Target, a YaeQ family protein from Pseudomonadota: MRLSPHKPSVGAADKIRIVAFALNAHEHLEMTKGLSTDDEPDIWQKSLSGELDVWVALGLPSEKVMRQSCGKADKVIVYSYGGRTAEIWWDKINNSTTRFDNLQVINFSETDTGALAQLASRTMKLQINIQEGDVMVSVDDSVVYVTPTKWKSAA

Starting design, a 75-residue minibinder: MEEESEEEFEYEAEKGNAKVTVYRVRRDDDDDDGDDSTTTTFEIEFDDEEAEDNPEDFRDLLIALAQIMAEALRQ

All structures and effects of mutations were computed, not measured.

The site had two parts. The binder's third strand paired with the target strand running from Met124 to Gln131. The binder's helix lay against target helix residues Asp14, Ile18, Phe21 and Ala22 and the loop from Ala25 to Lys33. Each trial mutated the incumbent, the best binder design so far.

Trial 1 changed threonine 39 to valine, glutamate 45 to tryptophan, phenylalanine 46 to methionine and alanine 66 to tryptophan. The originals had, respectively, hydrogen-bonded to target Gln131, salt-bridged Lys125, paired with the Met124 backbone and rested against Phe21 and Met31. Versus the incumbent, the variant was predicted to bind worse. No reliable pose emerged. Tryptophan may have been too large for position 66, though lost polar contacts could also have mattered.

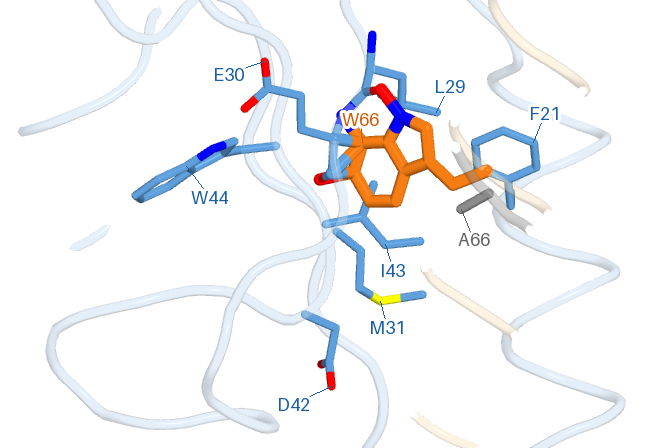
Alanine 66 to tryptophan near target Phe21 and Met31, with the old side chain gray, the new one orange and target residues blue. The close-ups each come from a single predicted structure, whose polar contacts are dashed; the text follows the consensus of the predictions, so the two can differ.

Trial 2 changed glutamate 43 to asparagine and aspartate 48 to serine. The acids had only grazed target Leu126 and Thr123. These mutations yielded a tighter predicted binder, which became the incumbent. Asn43 hydrogen-bonded to target Gln127, and Ser48 to the Arg122 backbone. Binder Phe42 gained packing against target Ile128, while Thr41 lost its packing against target Asn129. Neutral hydrogen-bonding groups probably suited this edge better than carboxylates.

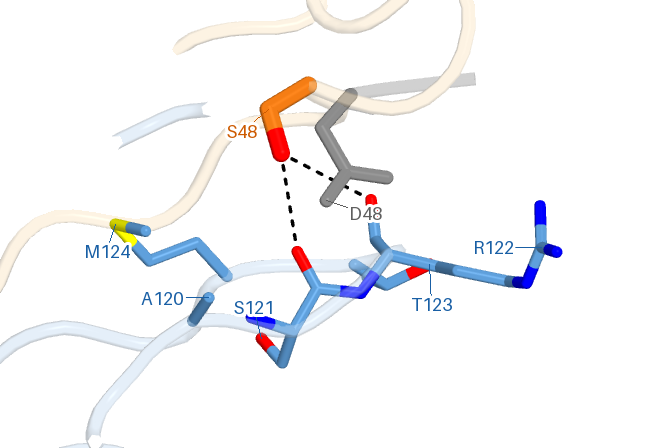
Aspartate 48 to serine beside target Arg122 and Thr123.

Trial 3 changed phenylalanine 46 to leucine and arginine 74 to alanine. The first had paired with the target's Met124 backbone, and the second had leaned on its Glu27. The pair rendered the binder more potent in predicted binding and was kept. Both contacts survived, and binder Ile44 and Leu65 newly met target Ile128 and Ile18, respectively, although Met69 lost touch with the latter. Smaller side chains may have let the surfaces settle together.

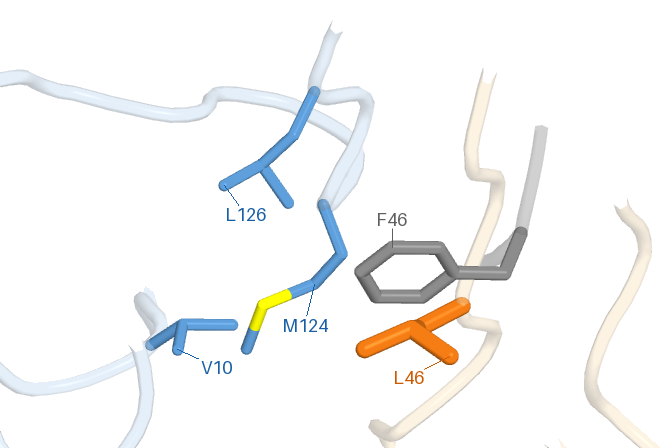
Phenylalanine 46 to leucine among target Val10, Met124 and Leu126.

Trial 4 changed threonine 40 to methionine, leucine 46 to lysine, glutamate 52 to isoleucine and alanine 74 to tyrosine. Thr40 and Leu46 had made backbone bonds with target Ile130 and Met124, Glu52 had lacked a steady partner, and Ala74 had touched target Glu27. The computed annotation was strongly affinity-reducing. The variant could not be placed with confidence. One plausible cause was lysine's charge beside the target's nonpolar Met124.

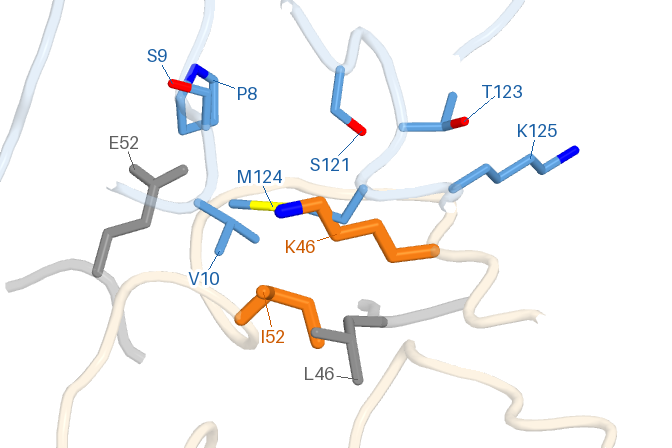
Glutamate 52 to isoleucine and leucine 46 to lysine, overlaid on the earlier pose, near target Pro8 and Met124.

Trial 5 changed phenylalanine 42 to tyrosine and alanine 74 to methionine. Phe42 had contacted target Ala22 and paired with Ile128, while Ala74 had sat against target Glu27. Versus the incumbent, the variant was expected to bind worse. Both new residues retained those partners, so the contacts did not explain the loss.

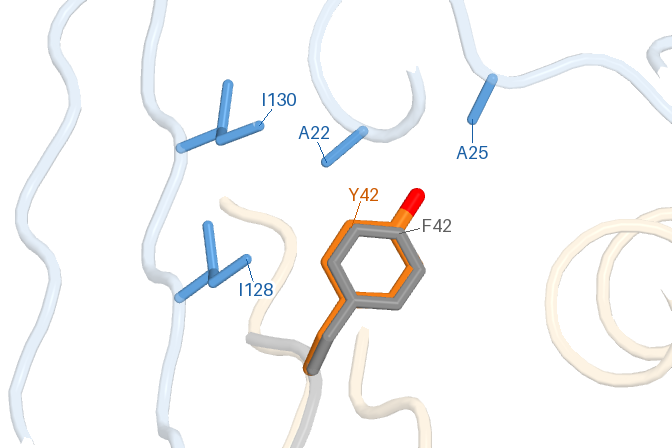
Phenylalanine 42 to tyrosine near target Ala22, Ile128 and Ile130.

Trial 6 changed phenylalanine 42 to valine and leucine 62 to phenylalanine. The ring had adjoined target Ala22 and Ile128, and the leucine had lain against target Asp14 and Ile18. Together the mutations yielded a far looser predicted binder, with no dependable pose. Valine may have left a hollow, or the new ring may have crowded the target helix.

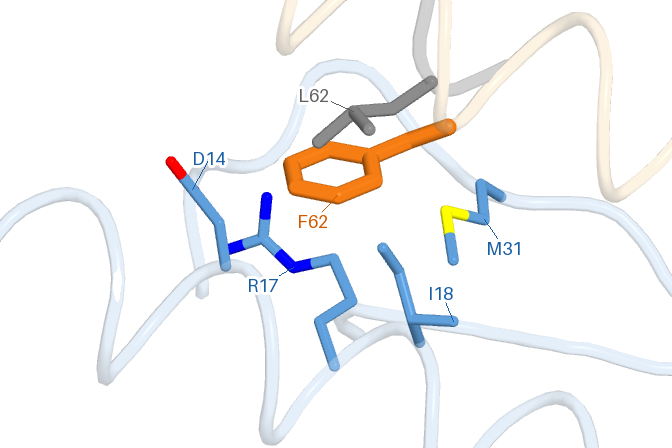
Leucine 62 to phenylalanine beside target Asp14, Arg17 and Ile18.

Trial 7 changed threonine 41 to serine, isoleucine 44 to alanine, glutamate 56 to asparagine and methionine 69 to glutamate. Thr41 had engaged target Gln127 and Asn129, Ile44 target Leu126 and Ile128, and Met69 target Phe21 and Ala22. Glu56 had made no lasting contact. The set rendered the binder far less potent in modelled binding. Its placement was uncertain, but trimming one hydrophobic contact and putting a charge into another probably undermined the core.

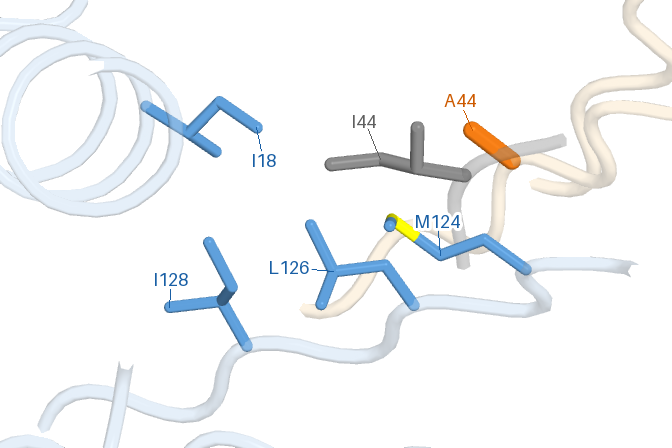
Isoleucine 44 to alanine near target Ile18, Leu126 and Ile128.

Trial 8 changed serine 37 to histidine and aspartate 60 to asparagine. Ser37 had brushed target Gln131 and Glu132, and Asp60 had salt-bridged target Lys33. The computed annotation was roughly affinity-neutral, and the incumbent stayed. His37 hydrogen-bonded to target Glu132, while Asn60 scarcely reached target Lys33. Either gain and loss cancelled, or neither mattered much.

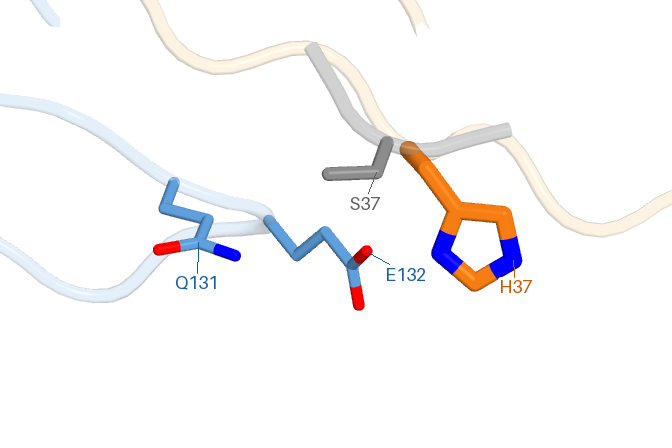
Serine 37 to histidine beside target Gln131 and Glu132.

Trial 9 changed threonine 38 to valine and arginine 59 to histidine. Thr38 had skimmed target Ile130 through Glu132. Arg59 had bonded to the target's Thr32 backbone and lain against its Lys33 and Arg17, despite sharing their charge. Versus the incumbent, the variant was predicted to bind about equally well and was not kept. Val38 remained marginal. His59 no longer met target Arg17 and bonded to the Thr32 and Lys33 backbones, apparently an even exchange.

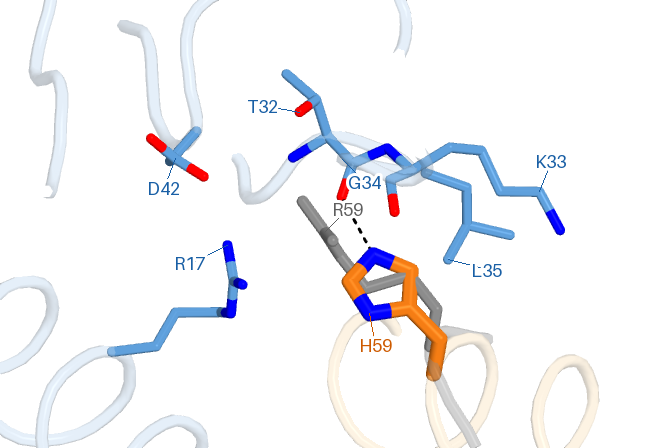
Arginine 59 to histidine near target Arg17, Thr32 and Lys33.

Trial 10 changed lysine 19 to arginine, arginine 59 to glutamate, alanine 66 to glycine and leucine 73 to alanine. Lys19 had lacked a stable contact, Arg59 had adjoined target Arg17, Ala66 had touched target Phe21 and Met31, and Leu73 target Ala25. The set yielded a tighter predicted binder and became the incumbent. Glu59 salt-bridged target Arg17, although it also approached the target's acidic Asp14. Ala73 met target Ala25 and His26, Gly66 made only glancing contacts, and Arg19 found no steady partner. Turning repulsion into attraction was a plausible reason, but no variant isolated it.

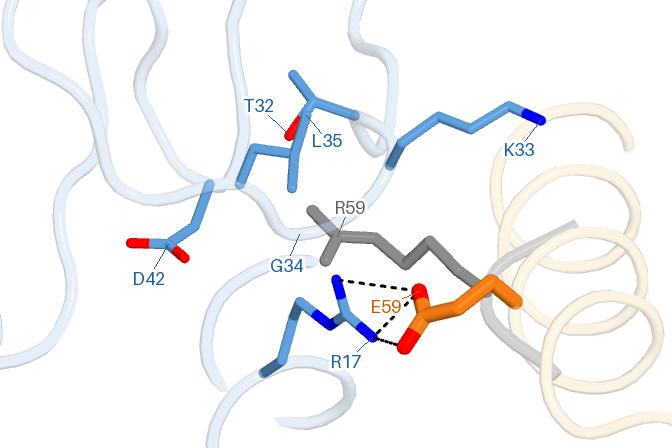
Arginine 59 to glutamate near target Arg17, Thr32 and Lys33.

Trial 11 changed isoleucine 44 to leucine and glutamate 45 to aspartate. Ile44 had nestled against target Leu126 and Ile128, and Glu45 against target Lys125. The pair rendered the binder neither clearly more nor less potent in predicted binding and was set aside. Those contacts persisted, and binder Phe58 gained one with target Met124. Preserving each side chain's character seemed sufficient.

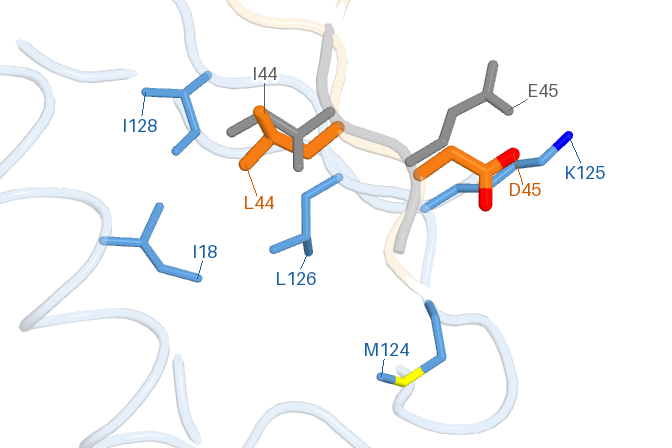
Isoleucine 44 to leucine and glutamate 45 to aspartate along target Lys125, Leu126 and Ile128.

Trial 12 changed glutamate 45 to arginine, leucine 46 to methionine, alanine 51 to tyrosine and alanine 73 to threonine. In that order, the originals had touched target Lys125, Met124, Pro8 (faintly), and Ala25 with His26. The computed annotation was affinity-reducing. Met46 and Thr73 kept their partners, Tyr51 had no consistent one, and Asn43 added packing against target Gln127. Arg45 put positive charge next to target Lys125, making repulsion a likely contributor.

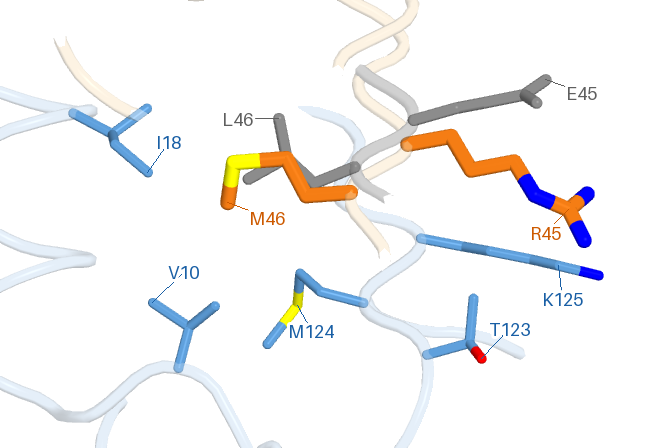
Leucine 46 to methionine and glutamate 45 to arginine beside target Met124 and Lys125.

Trial 13 changed glutamate 45 to aspartate and phenylalanine 58 to arginine. Glu45 had lain along target Lys125, and Phe58 against target Val10 and Asp14. Versus the incumbent, the variant was expected to bind about as well and was not adopted. Asp45 kept its partner, and Arg58 salt-bridged target Asp14, perhaps compensating for the ring's lost packing.

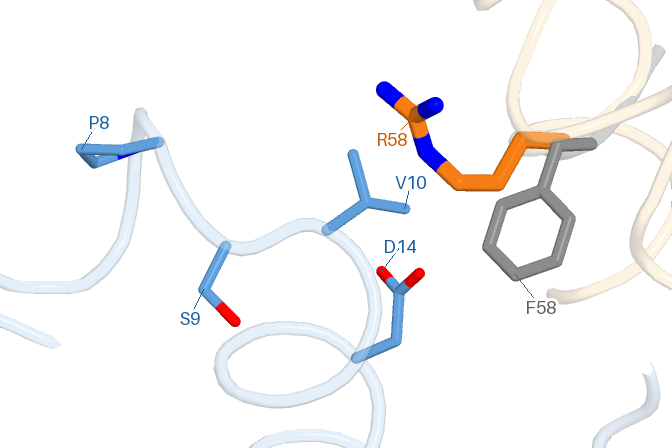
Phenylalanine 58 to arginine near target Val10 and Asp14.

Trial 14 changed threonine 41 to glutamate, leucine 46 to histidine, serine 48 to isoleucine and glutamate 52 to aspartate. Thr41 had touched target Gln127 and hydrogen-bonded to Asn129. Leu46 had met target Met124, Ser48 had by now only grazed target Pro8 and Arg122, and Glu52 had rested on that proline. The mutations yielded a much looser predicted binder. Glu41 bonded to target Gln127 instead of Asn129, His46 stayed on target Met124, Ile48 met target Arg122 and Thr123, and Asp52 made only faint contacts. Binder Asn43 lost its bond to target Gln127, Asp60 its bridge to target Lys33, and Ile63 its packing against target Met31. Glu41 may have competed with Asn43, and histidine may have been too polar for its surroundings.

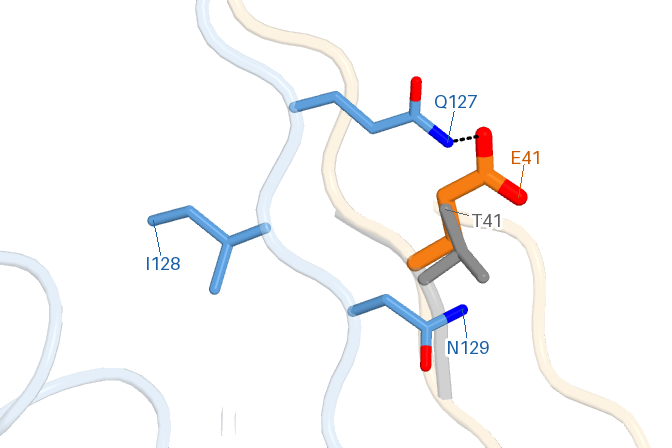
Threonine 41 to glutamate beside target Gln127 and Asn129.

Trial 15 changed tyrosine 23 to lysine and phenylalanine 58 to arginine. Tyr23 had no regular partner, while Phe58 had covered target Val10 and Asp14. The pair left predicted binding potency about unchanged, and the incumbent stood. Lys23 made no lasting contact and Arg58 again bridged to target Asp14, supporting the idea that a salt bridge could replace packing here.

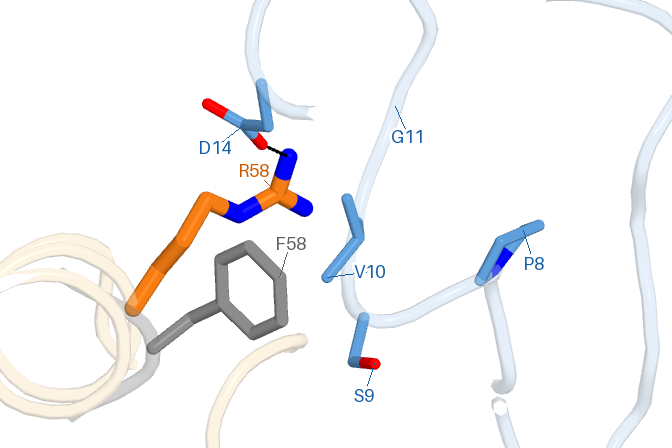
Phenylalanine 58 to arginine with target Val10, Gly11 and Asp14.

Trial 16 changed phenylalanine 58 to isoleucine and isoleucine 63 to asparagine. Phe58 had contacted target Val10 and Asp14, and Ile63 target Met31 through Lys33. The computed annotation was approximately affinity-neutral, and neither mutation was kept. Ile58 shifted to target Pro8 and Ser9, Asn63 hardly reached its loop, and Asp60 lost its salt bridge. New hydrogen bonds from binder Ser48 to the target's Arg122 backbone may have offset the losses.

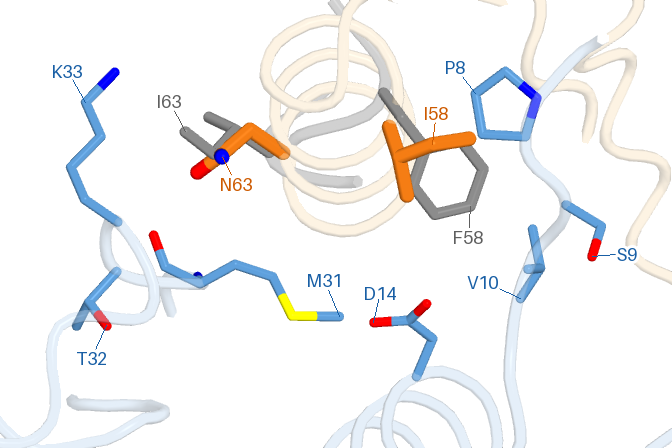
Phenylalanine 58 to isoleucine and isoleucine 63 to asparagine near target Pro8, Ser9, Met31 and Thr32.

Trial 17 changed serine 37 to tyrosine and isoleucine 44 to arginine. Ser37 had lightly touched target Gln131 and Glu132, while Ile44 had packed against target Leu126 and Ile128. Versus the incumbent, the variant was predicted to bind far worse, and no trustworthy pose was found. Since position 37 had tolerated histidine, the likelier cause was arginine's charge among hydrophobic side chains.

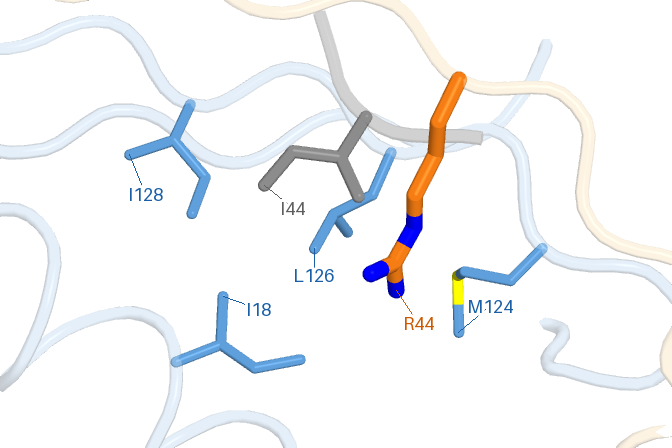
Isoleucine 44 to arginine, overlaid on the earlier pose, near target Leu126 and Ile128.

The best design came from trial 10 and was predicted to bind far better than the start. It carried Asn43 and Ser48 from trial 2, Leu46 and Ala74 from trial 3, and Arg19, Glu59, Gly66 and Ala73 from trial 10.

Final design: MEEESEEEFEYEAEKGNARVTVYRVRRDDDDDDGDDSTTTTFNIELDSEEAEDNPEDFEDLLIALGQIMAEAAAQ

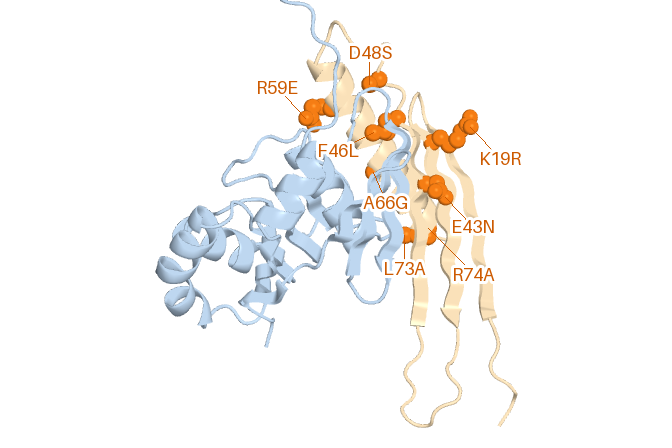
The final complex, with the target pale blue, the binder pale orange and side chains that differ from the start as orange spheres.

The predictions favored a binder strand whose positions 40, 42, 44 and 46 paired with the backbone of target Ile130, Ile128, Leu126 and Met124. Its preferred side chains were hydrophobic on one face: phenylalanine at 42, isoleucine or leucine at 44, and leucine at 46. On the other, Thr41 and Asn43 hydrogen-bonded to target Asn129 and Gln127, and either acid at 45 suited target Lys125.

On the binder helix, they favored Leu62, Leu65 and Met69 over target Ile18, Phe21 and Ala22, glutamate at 59 facing target Arg17, and small residues at 66, 73 and 74. Positions 37, 38, 58, 60 and 63 tolerated substitution. The changes to avoid, all inferred from combined mutations, were charged or polar groups at 44, 46 and 69, shrinking 42 or 44, tyrosine at 42, large rings at 62 or 66, glutamate at 41, and positive charge at 45.